# Swaps in a nanobody against a lipocalin-like protein

The target was a lipocalin-like domain-containing protein from Betaproteobacteria.

Target sequence: MLLAGCSDSPGSLEGAWTANGPVPMTITFRPGETEAMGVIEHVDYKTAGDSVEVTYKDGLMKGTSMKYVLVDRNTATNPMLTLHRVH

Starting nanobody, numbered sequentially along the chain: QVQLVESGGGVVQPGRSLRLSCAASGFTLSLYISGWYRQAPGKQRELVASINPGGIPTNYADSVKGRFTISRDNSKNTMYLQMNSLKPEDTAVYYCAKQNRGSAIPDYYWGQGTQVTVSS

Modelled complex:
């Protein structure tokens, strides 16, 4: 039974982004999944306004949810990091 | 300084057991979610088992449930994977990994891997 508001679609978060941090990396959000550092993990998305909540369904991060706020078309943030869209 | 070193892989017959070790250095393993992944030729790397800071297993792949057990010995800063009733489909390179500071993204440190081959 899926919760209301969960979906395969990342909405405005879809695509490749650079995550700044101690080790810069690219993360790509696709329907139903993310890819980073050559590892694909499955997720659900919940979009509300300018935010997208990503919930991991497998991998080490299983059960972890992170809410990204889309500051603009090319910038998304959460409490720990900023993502910049790869053009 | 962060290092994860896997050991215990080998070639075994179906039905046998192996125990993999992941020795951590440069950090305290029990402060992080960590676990085992595996990658067979031509396949994507997949989670096998994970364990939280409290020492509680948090996930097992469906294909290994009931056969594999993840554990950790904090005094040795070492994580283990007990693999019982091995099958040919368990053949893969096994990697240990840890989550980096509870990151919102899969920003993992990886070991170099140990080969497990199950064949008759």
């Amino acid at each position: 039974m899926l919760l209301a508001g969960c979906s395969d679609s990342p909405g405005s978060l879809e695509g490749a982004w650079t995550a700044n941090g101690p080790v810069p990396m690219t993360i790509t959000f696709r329907p139903g999944e993310t890819e980073a550092m050559g590892v694909i993990e499955h997720v659900d998305y919940k979009t509300a306004g300018d935010s997208v909540e990503v919930t991991y369904k497998d991998g080490l991060m299983k059960g972890t949810s992170m809410k990204y706020v889309l500051v603009d078309r090319n910038t998304a943030t959460n409490p720990m990091l900023t993502l910049h869209r790869v053009h | 300084q962060v290092q994860l070193v896997e050991s215990g892989g080998g070639v075994v017959q179906p039905g046998r057991s192996l125990r993999l070790s992941c020795a951590a250095s440069g950090f305290t393993l029990s402060l992080y979610i960590s676990g085992w992944y595996r990658q067979a030729p031509g396949k994507q790397r997949e989670l096998v088992a994970s364990i939280n800071p409290g020492g509680i297993p948090t996930n097992y792949a469906d294909s290994v449930k009931g056969r594999f057990t993840i554990s950790r010995d904090n005094s040795k800063n070492t994580m283990y994977l007990q693999m019982n009733s091995l099958k040919p489909e368990d053949t893969a390179v096994y990697y240990c990994a840890k989550q980096n500071r509870g990151s919102a993204i899969p920003d993992y440190y990886w070991g170099q891997g140990t080969q497990v081959t199950v064949s008759s």

Every structure and binding outcome here was computed rather than measured.

## Step 1: serine 34 to threonine

The binder's Ser34, in CDR1, only grazed target Leu60. As modelled, swapping it for threonine was a gain for binding, and the variant became the reference, the design on which further swaps were made and judged.

Thr34 was equally peripheral, but framework Gln44 and Arg45 gained hydrogen bonds to target Glu35 and Gly38. The β-branched side chain may have steadied its strand and so helped indirectly.

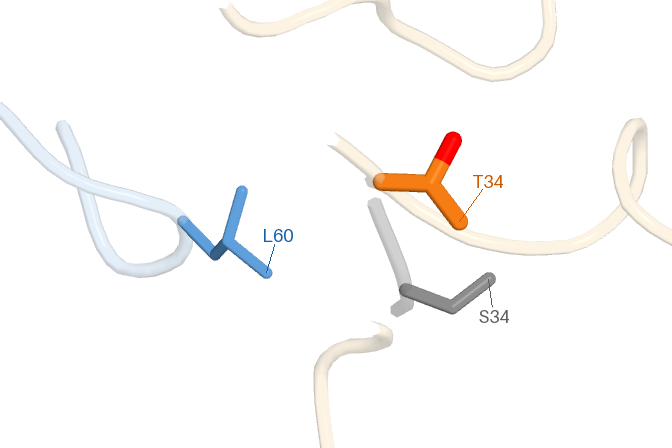
Serine 34 to threonine beside target Leu60, with the old side chain gray, the new one orange and the target blue. These views use one predicted model apiece and draw its polar contacts as dashes; the text goes by what most predictions agree on, which may be fewer bonds.

## Step 2: serine 103 to tryptophan

Ser103, in CDR3, brushed target Met61, Met66 and Met80. Relative to the reference, tryptophan greatly weakened the predicted association and was dropped.

Trp103 rested on target Met66, but the newly gained framework hydrogen bonds disappeared, suggesting that fitting the large ring had shifted the binder.

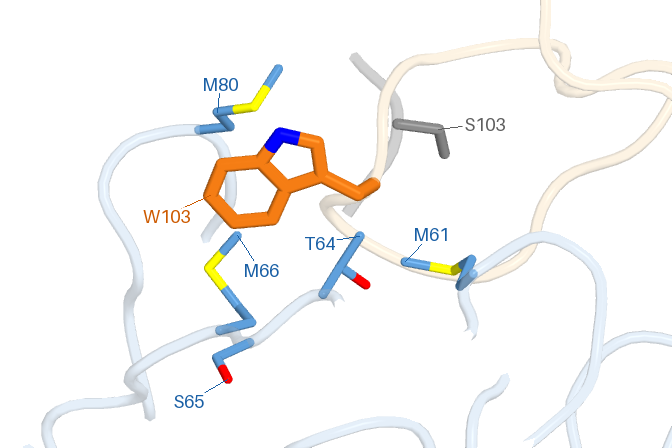
Serine 103 to tryptophan, with target Met61, Met66 and Met80.

## Step 3: isoleucine 33 to alanine, glycine 102 to glutamine

Ile33 in CDR1 lay against target Leu60, while Gly102 in CDR3 hardly reached target Met80. Once both swaps were introduced, the predicted interaction strengthened, giving a new reference.

Both new residues made only faint contact, although binder Asp107 now met target Met37. The contacts did not explain the gain, and neither swap could be credited alone.

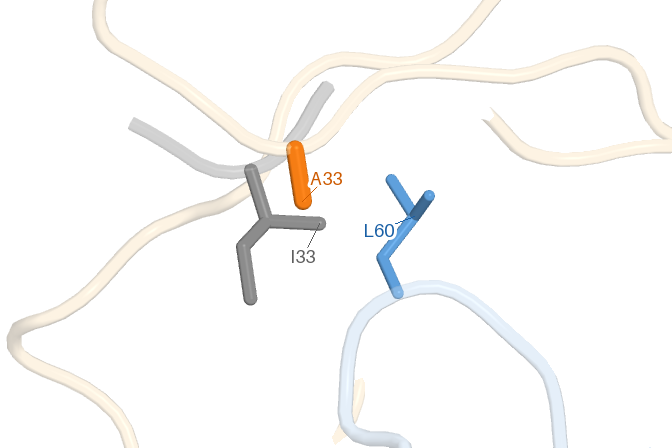
Isoleucine 33 to alanine, with target Leu60.

## Step 4: serine 103 to tryptophan, isoleucine 105 to leucine

In CDR3, Ser103 skimmed target Met61 and Met80, and Ile105 leaned on target Met25 and Met37. The pair was a large loss for predicted binding and was not kept.

Trp103 reached target Pro22, and Leu105 met target Met25, Ile27 and Leu81. Binder Tyr37 and Pro106, however, stopped packing against target Glu41, which may have outweighed the new hydrophobic contacts.

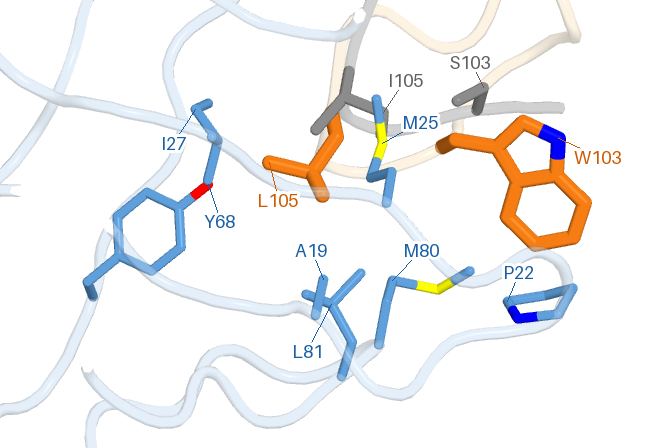
Serine 103 to tryptophan and isoleucine 105 to leucine, with target Pro22, Met25, Ile27 and Leu81.

## Step 5: alanine 33 to arginine, serine 103 to tryptophan

Ala33 grazed target Leu60, and Ser103 lay at the fringe of target Met61 and Met80. Compared with the reference, which was retained, these swaps sharply weakened the modelled association.

Arg33 hydrogen-bonded to the target backbone at Leu60 and Lys62, and Trp103 settled on target Met80. The framework lost packing against target Glu35, Gly38 and Glu41, a possible source of the penalty.

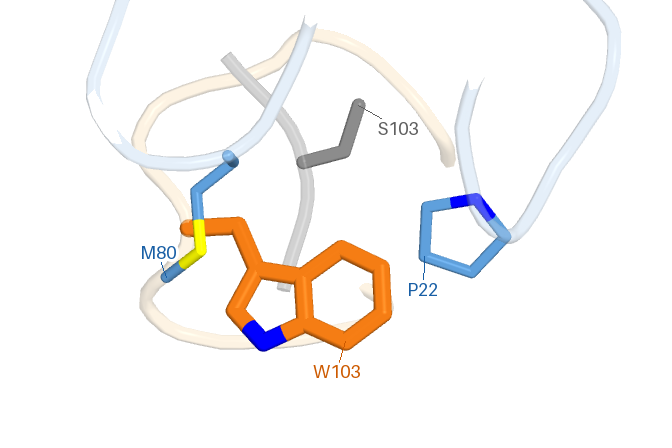
Serine 103 to tryptophan, with target Pro22 and Met80 and the old binder laid onto the new pose.

## Step 6: glutamine 99 to proline, serine 103 to tryptophan

Gln99, in CDR3, scarcely met target Leu60, and Ser103 was similarly loose against the target methionines. With both swaps in place, the computed interaction weakened greatly, and they were discarded.

Pro99 stayed marginal and Trp103 lay on target Met25. Packing was lost between binder Tyr37 and target Glu41, and between binder Asp107 and target Met37, perhaps because the loop had rearranged.

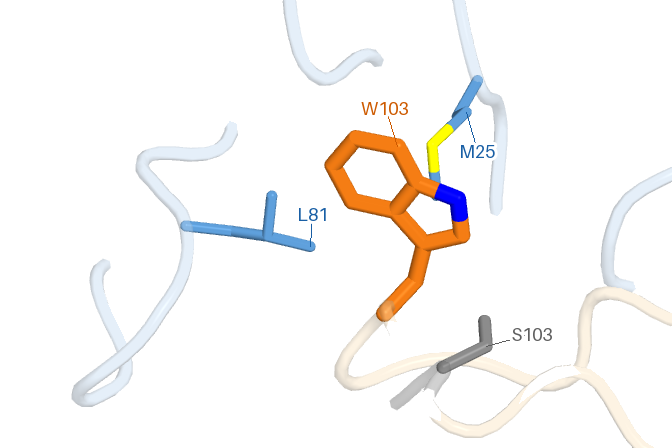
Serine 103 to tryptophan, with target Met25 and Leu81.

## Step 7: alanine 33 to arginine, glutamine 99 to proline, serine 103 to tryptophan

Ala33 and Gln99 lightly touched target Leu60, as Ser103 did target Met61 and Met80. The combination was a predicted loss for binding, so the reference stood.

Arg33 lay along target Leu60 and bonded to the target's Lys62 backbone, while Trp103 met target Pro22, Met25 and Leu81. The framework contacts survived, possibly explaining why the loss was milder than with either preceding pair.

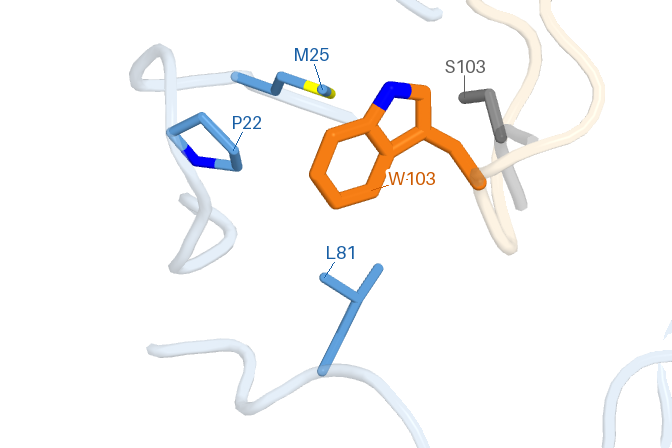
Serine 103 to tryptophan, with target Pro22, Met25 and Leu81.

## Step 8: alanine 33 to proline, glutamine 99 to leucine

Both binder residues sat at the edge of target Leu60. Relative to the reference, the swaps weakened the predicted association and were set aside.

Pro33 remained peripheral. Leu99 pressed against target Leu60 and Met61, but binder Tyr108 lost that methionine, so the leucine may have displaced an existing contact.

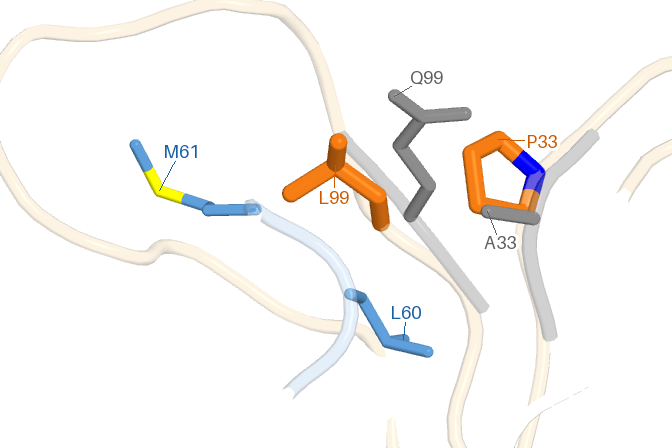
Alanine 33 to proline and glutamine 99 to leucine, with target Leu60 and Met61.

## Step 9: alanine 33 to arginine, serine 103 to tryptophan, isoleucine 105 to leucine

Of these binder residues, only Ile105 was firmly engaged, with target Met25 and Met37. Once the swaps were made, the modelled interaction weakened, and none was kept.

Arg33 bonded to the target backbone at Leu60 and Lys62, and Leu105 met target Met25 and Leu81, but Trp103 found no stable partner. Reduced packing against target Glu41 and Met37 may have contributed.

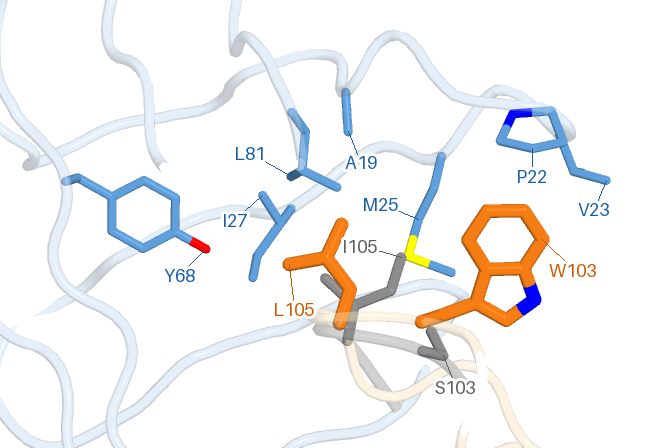
Serine 103 to tryptophan and isoleucine 105 to leucine, with target Pro22, Met25 and Leu81.

## Step 10: proline 106 to aspartate, tyrosine 108 to isoleucine

In CDR3, Pro106 rested on target Val39, Glu41 and Met61. Tyr108 hydrogen-bonded to that glutamate and covered target Leu60 and Met61. The swaps were a large loss for computed binding and were rejected.

No reliable pose emerged. Plausibly, aspartate was repelled by target Glu41, while isoleucine lacked the hydroxyl to bond with it.

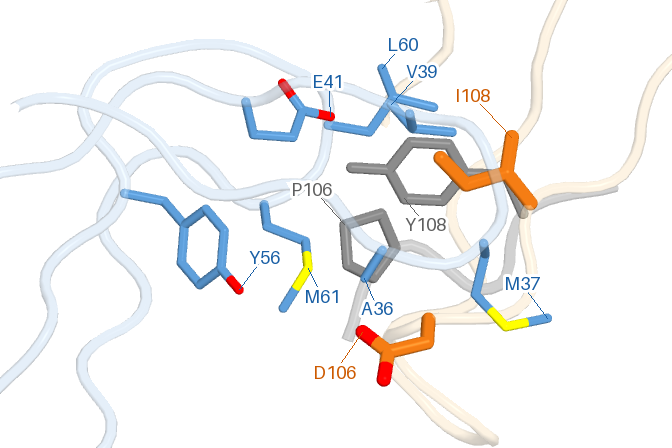
Proline 106 to aspartate and tyrosine 108 to isoleucine, laid onto the earlier pose, with target Val39, Glu41, Leu60 and Met61.

## Step 11: glycine 35 to serine, alanine 97 to serine

Gly35 in CDR1 and Ala97 in CDR3 both grazed target Leu60. Against the reference, the two serines greatly weakened the predicted association and were dropped.

The binder could not be placed with confidence. Hydroxyl groups may have been too bulky or too polar beside the target leucine.

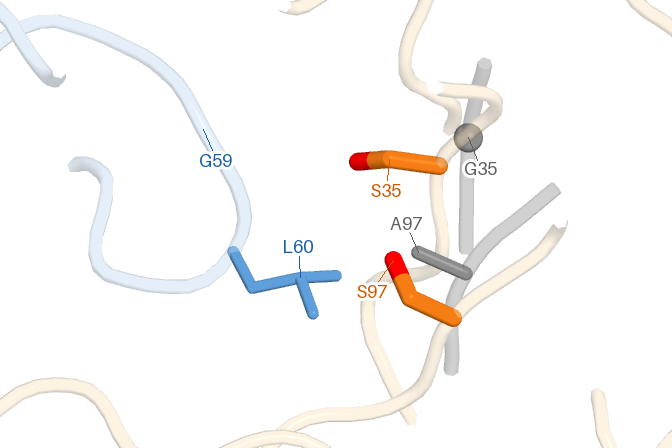
Glycine 35 to serine and alanine 97 to serine, with target Gly59 and Leu60.

## Step 12: alanine 33 to arginine, glycine 35 to asparagine

These small CDR1 residues only brushed target Leu60. Once both were enlarged, the computed interaction weakened severely, and the reference stayed.

The pose was again uncertain. Both variants that replaced Gly35 had now fared badly, hinting at little room there, although neither isolated that position.

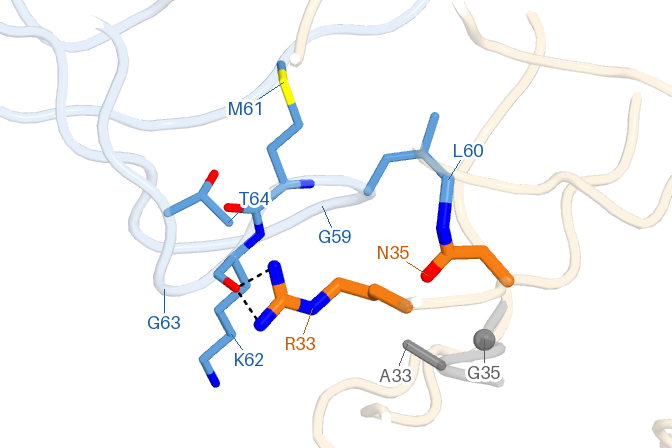
Alanine 33 to arginine and glycine 35 to asparagine, with target Gly59, Leu60 and Lys62.

## Step 13: serine 50 to arginine, lysine 98 to alanine

Ser50 in CDR2 skimmed target Gly59 and Leu60, and Lys98 in CDR3 just reached the same leucine. The pair was a large predicted loss for binding and was not kept.

Arg50 lay against target Leu60 and bonded to its backbone, while Ala98 stayed marginal. Binder Gln44 lost target Glu35 and binder Tyr37 lost its packing against target Glu41, apparently a poor exchange.

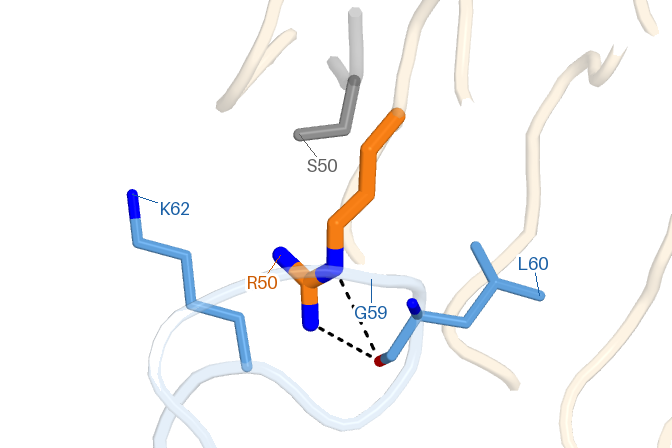
Serine 50 to arginine, with target Gly59, Leu60 and Lys62.

## Step 14: alanine 33 to arginine

Binder Ala33, in faint contact with target Leu60, was swapped alone. Relative to the reference, arginine did not appreciably alter the predicted association and was not adopted.

Arg33 lay along target Leu60 and bonded to the target's Lys62 backbone. The cost of ordering and desolvating a long, charged side chain may have cancelled these gains.

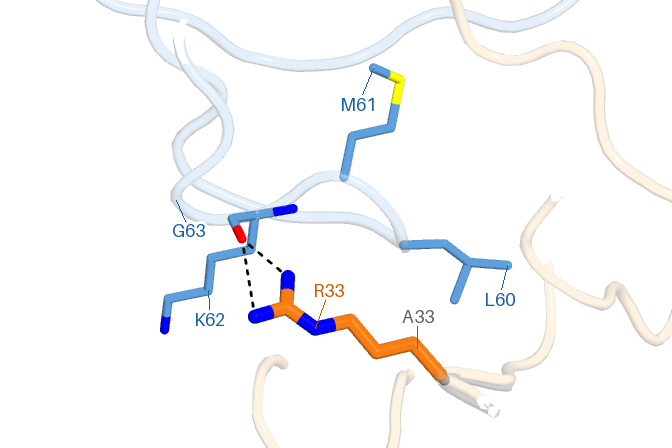
Alanine 33 to arginine, with target Leu60 and Lys62.

## Step 15: asparagine 59 to tyrosine, lysine 98 to methionine, tyrosine 108 to valine

Asn59 in CDR2 met target Asp58 and hydrogen-bonded to target Lys62. Binder Lys98 grazed target Leu60, and Tyr108 engaged target Glu41, Leu60 and Met61. With all three replaced, the modelled interaction weakened greatly, and the variant was discarded.

No trustworthy pose remained. Removing two hydrogen-bonding side chains was a likely cause, though the effects could not be separated.

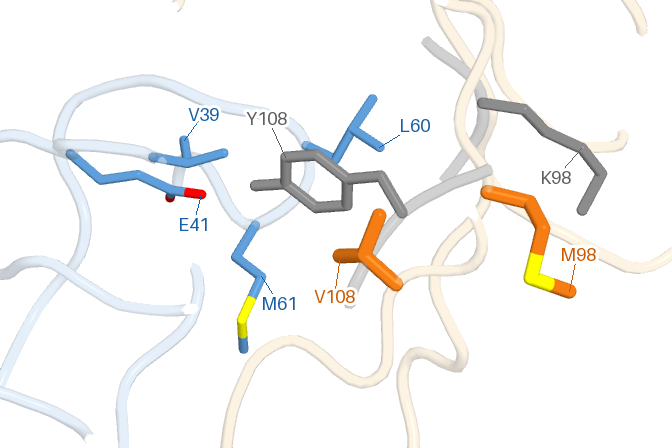
Lysine 98 to methionine and tyrosine 108 to valine, with target Val39, Glu41, Leu60 and Met61.

## Step 16: alanine 33 to arginine, threonine 58 to glutamate, serine 103 to tryptophan

Thr58 in CDR2 hydrogen-bonded through its backbone to target Lys62, while Ala33 and Ser103 made only glancing contacts. The three swaps were a predicted gain for binding and formed the new reference.

Arg33 engaged target Leu60 and its backbone, Trp103 rested on target Met80, and Glu58 only grazed target Lys62. The variant differed from that of step 5 by Glu58 alone, so this swap reversed the outcome in that background. Attraction to the lysine was a possible reason, but the contacts did not establish it.

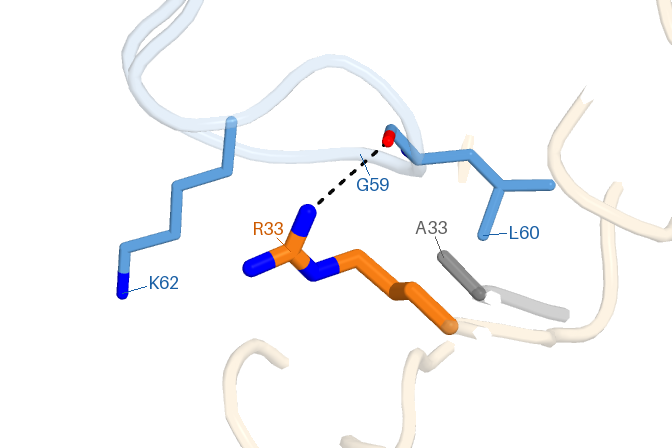
Alanine 33 to arginine, with target Gly59, Leu60 and Lys62.

## Step 17: glutamine 99 to proline, isoleucine 105 to leucine

Gln99 brushed target Leu60, and Ile105 leaned on target Met25 and Met37. Relative to the reference, the pair strengthened the predicted association and was carried forward.

Pro99 remained peripheral and Leu105 kept target Met25, while binder Trp103 gained target Leu81 and binder Pro106 gained target Met37. Together the swaps may have shaped CDR3 to fit this hydrophobic surface.

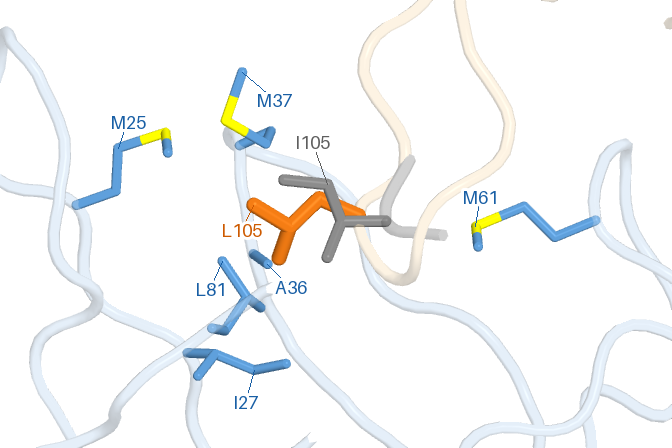
Isoleucine 105 to leucine, with target Met25, Met37 and Leu81.

## Step 18: arginine 33 to proline, alanine 104 to glycine

Arg33 bonded to the target backbone at Leu60 and Lys62. Ala104, in CDR3, touched target Met66 and bonded through its backbone to target Tyr56. Once both were swapped, the computed interaction weakened greatly, and the reference stood.

Pro33 could donate no hydrogen bond, and the Gly104 backbone switched to target Asn78. Binder Asn59 also lost its bond to target Lys62. Fewer polar anchors and a looser loop may both have mattered.

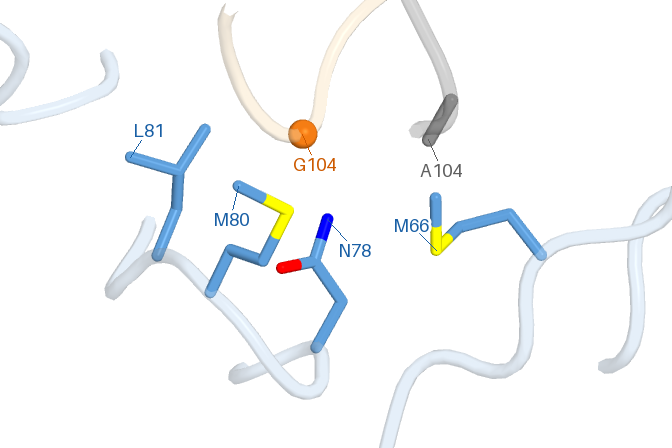
Alanine 104 to glycine, with target Met66 and Asn78 and the old binder laid onto the new pose.

## Step 19: arginine 33 to tyrosine, proline 106 to tyrosine, tyrosine 108 to valine

Arg33 held the target loop at Leu60 and Lys62, and Pro106 nestled among target Ala36, Met37, Val39, Glu41 and Met61. Tyr108 hydrogen-bonded to that glutamate. As modelled, the swaps were a large loss for binding and were rejected.

No dependable pose was found. Tyrosine may have overfilled the proline's niche, and valine could not replace the ring or hydroxyl of Tyr108.

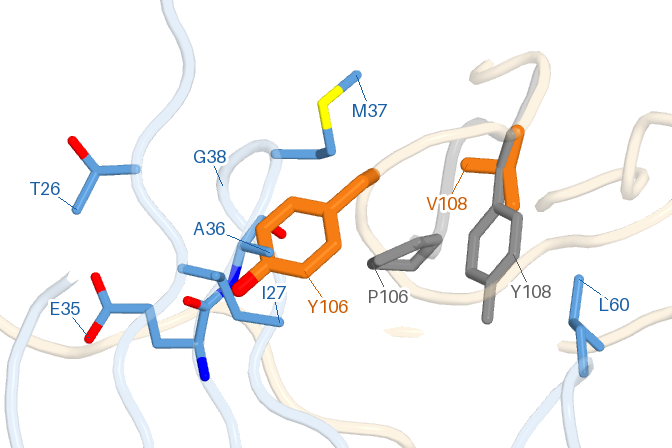
Proline 106 to tyrosine and tyrosine 108 to valine, laid onto the earlier pose, with target Ala36, Met37 and Leu60.

## The resulting design

The best design came from step 17 and was predicted to bind far better than the start. It carried Arg33, Thr34, Glu58, Pro99, Gln102, Trp103 and Leu105.

Final sequence: QVQLVESGGGVVQPGRSLRLSCAASGFTLSLYRTGWYRQAPGKQRELVASINPGGIPENYADSVKGRFTISRDNSKNTMYLQMNSLKPEDTAVYYCAKPNRQWALPDYYWGQGTQVTVSS

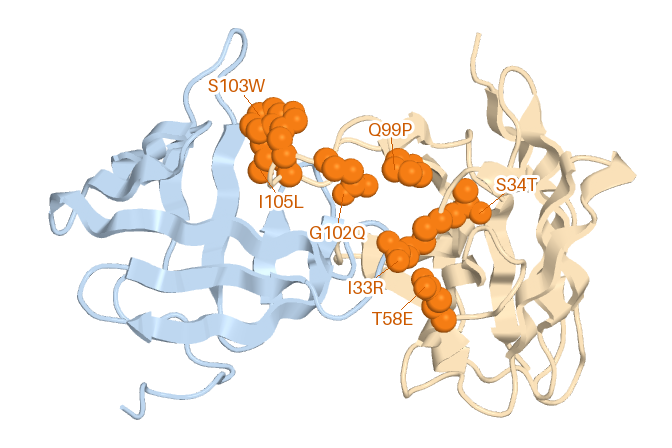
The final complex, with the target pale blue, the binder pale orange and the side chains that differ from the start as orange spheres.

## What the predictions favored

The predictions favored a binder built around target Glu41 and Leu60, with tyrosines at binder positions 37 and 108 each bonding to the glutamate and covering the leucine. Framework Gln44, the Arg45 backbone and Trp110 held the target stretch from Glu35 to Ile40. Hydrogen-bonding side chains at binder positions 33 and 59 suited the target loop around Lys62, although Arg33 alone was neutral.

The target's methionine-rich surface favored a hydrophobic CDR3, with compact Ala104 and Pro106 and an aliphatic residue at 105. Trp103 featured in improved designs only alongside binder Glu58, and Pro99 and Leu105 also appeared in losing combinations, so their value depended on context.

The predictions argued against replacing binder Pro106 or Tyr108 or enlarging Gly35, though each was tested only with other swaps. They also disfavored buying new contacts at the framework's expense: every variant that lost the packing of binder Tyr37 against target Glu41 was predicted to bind worse.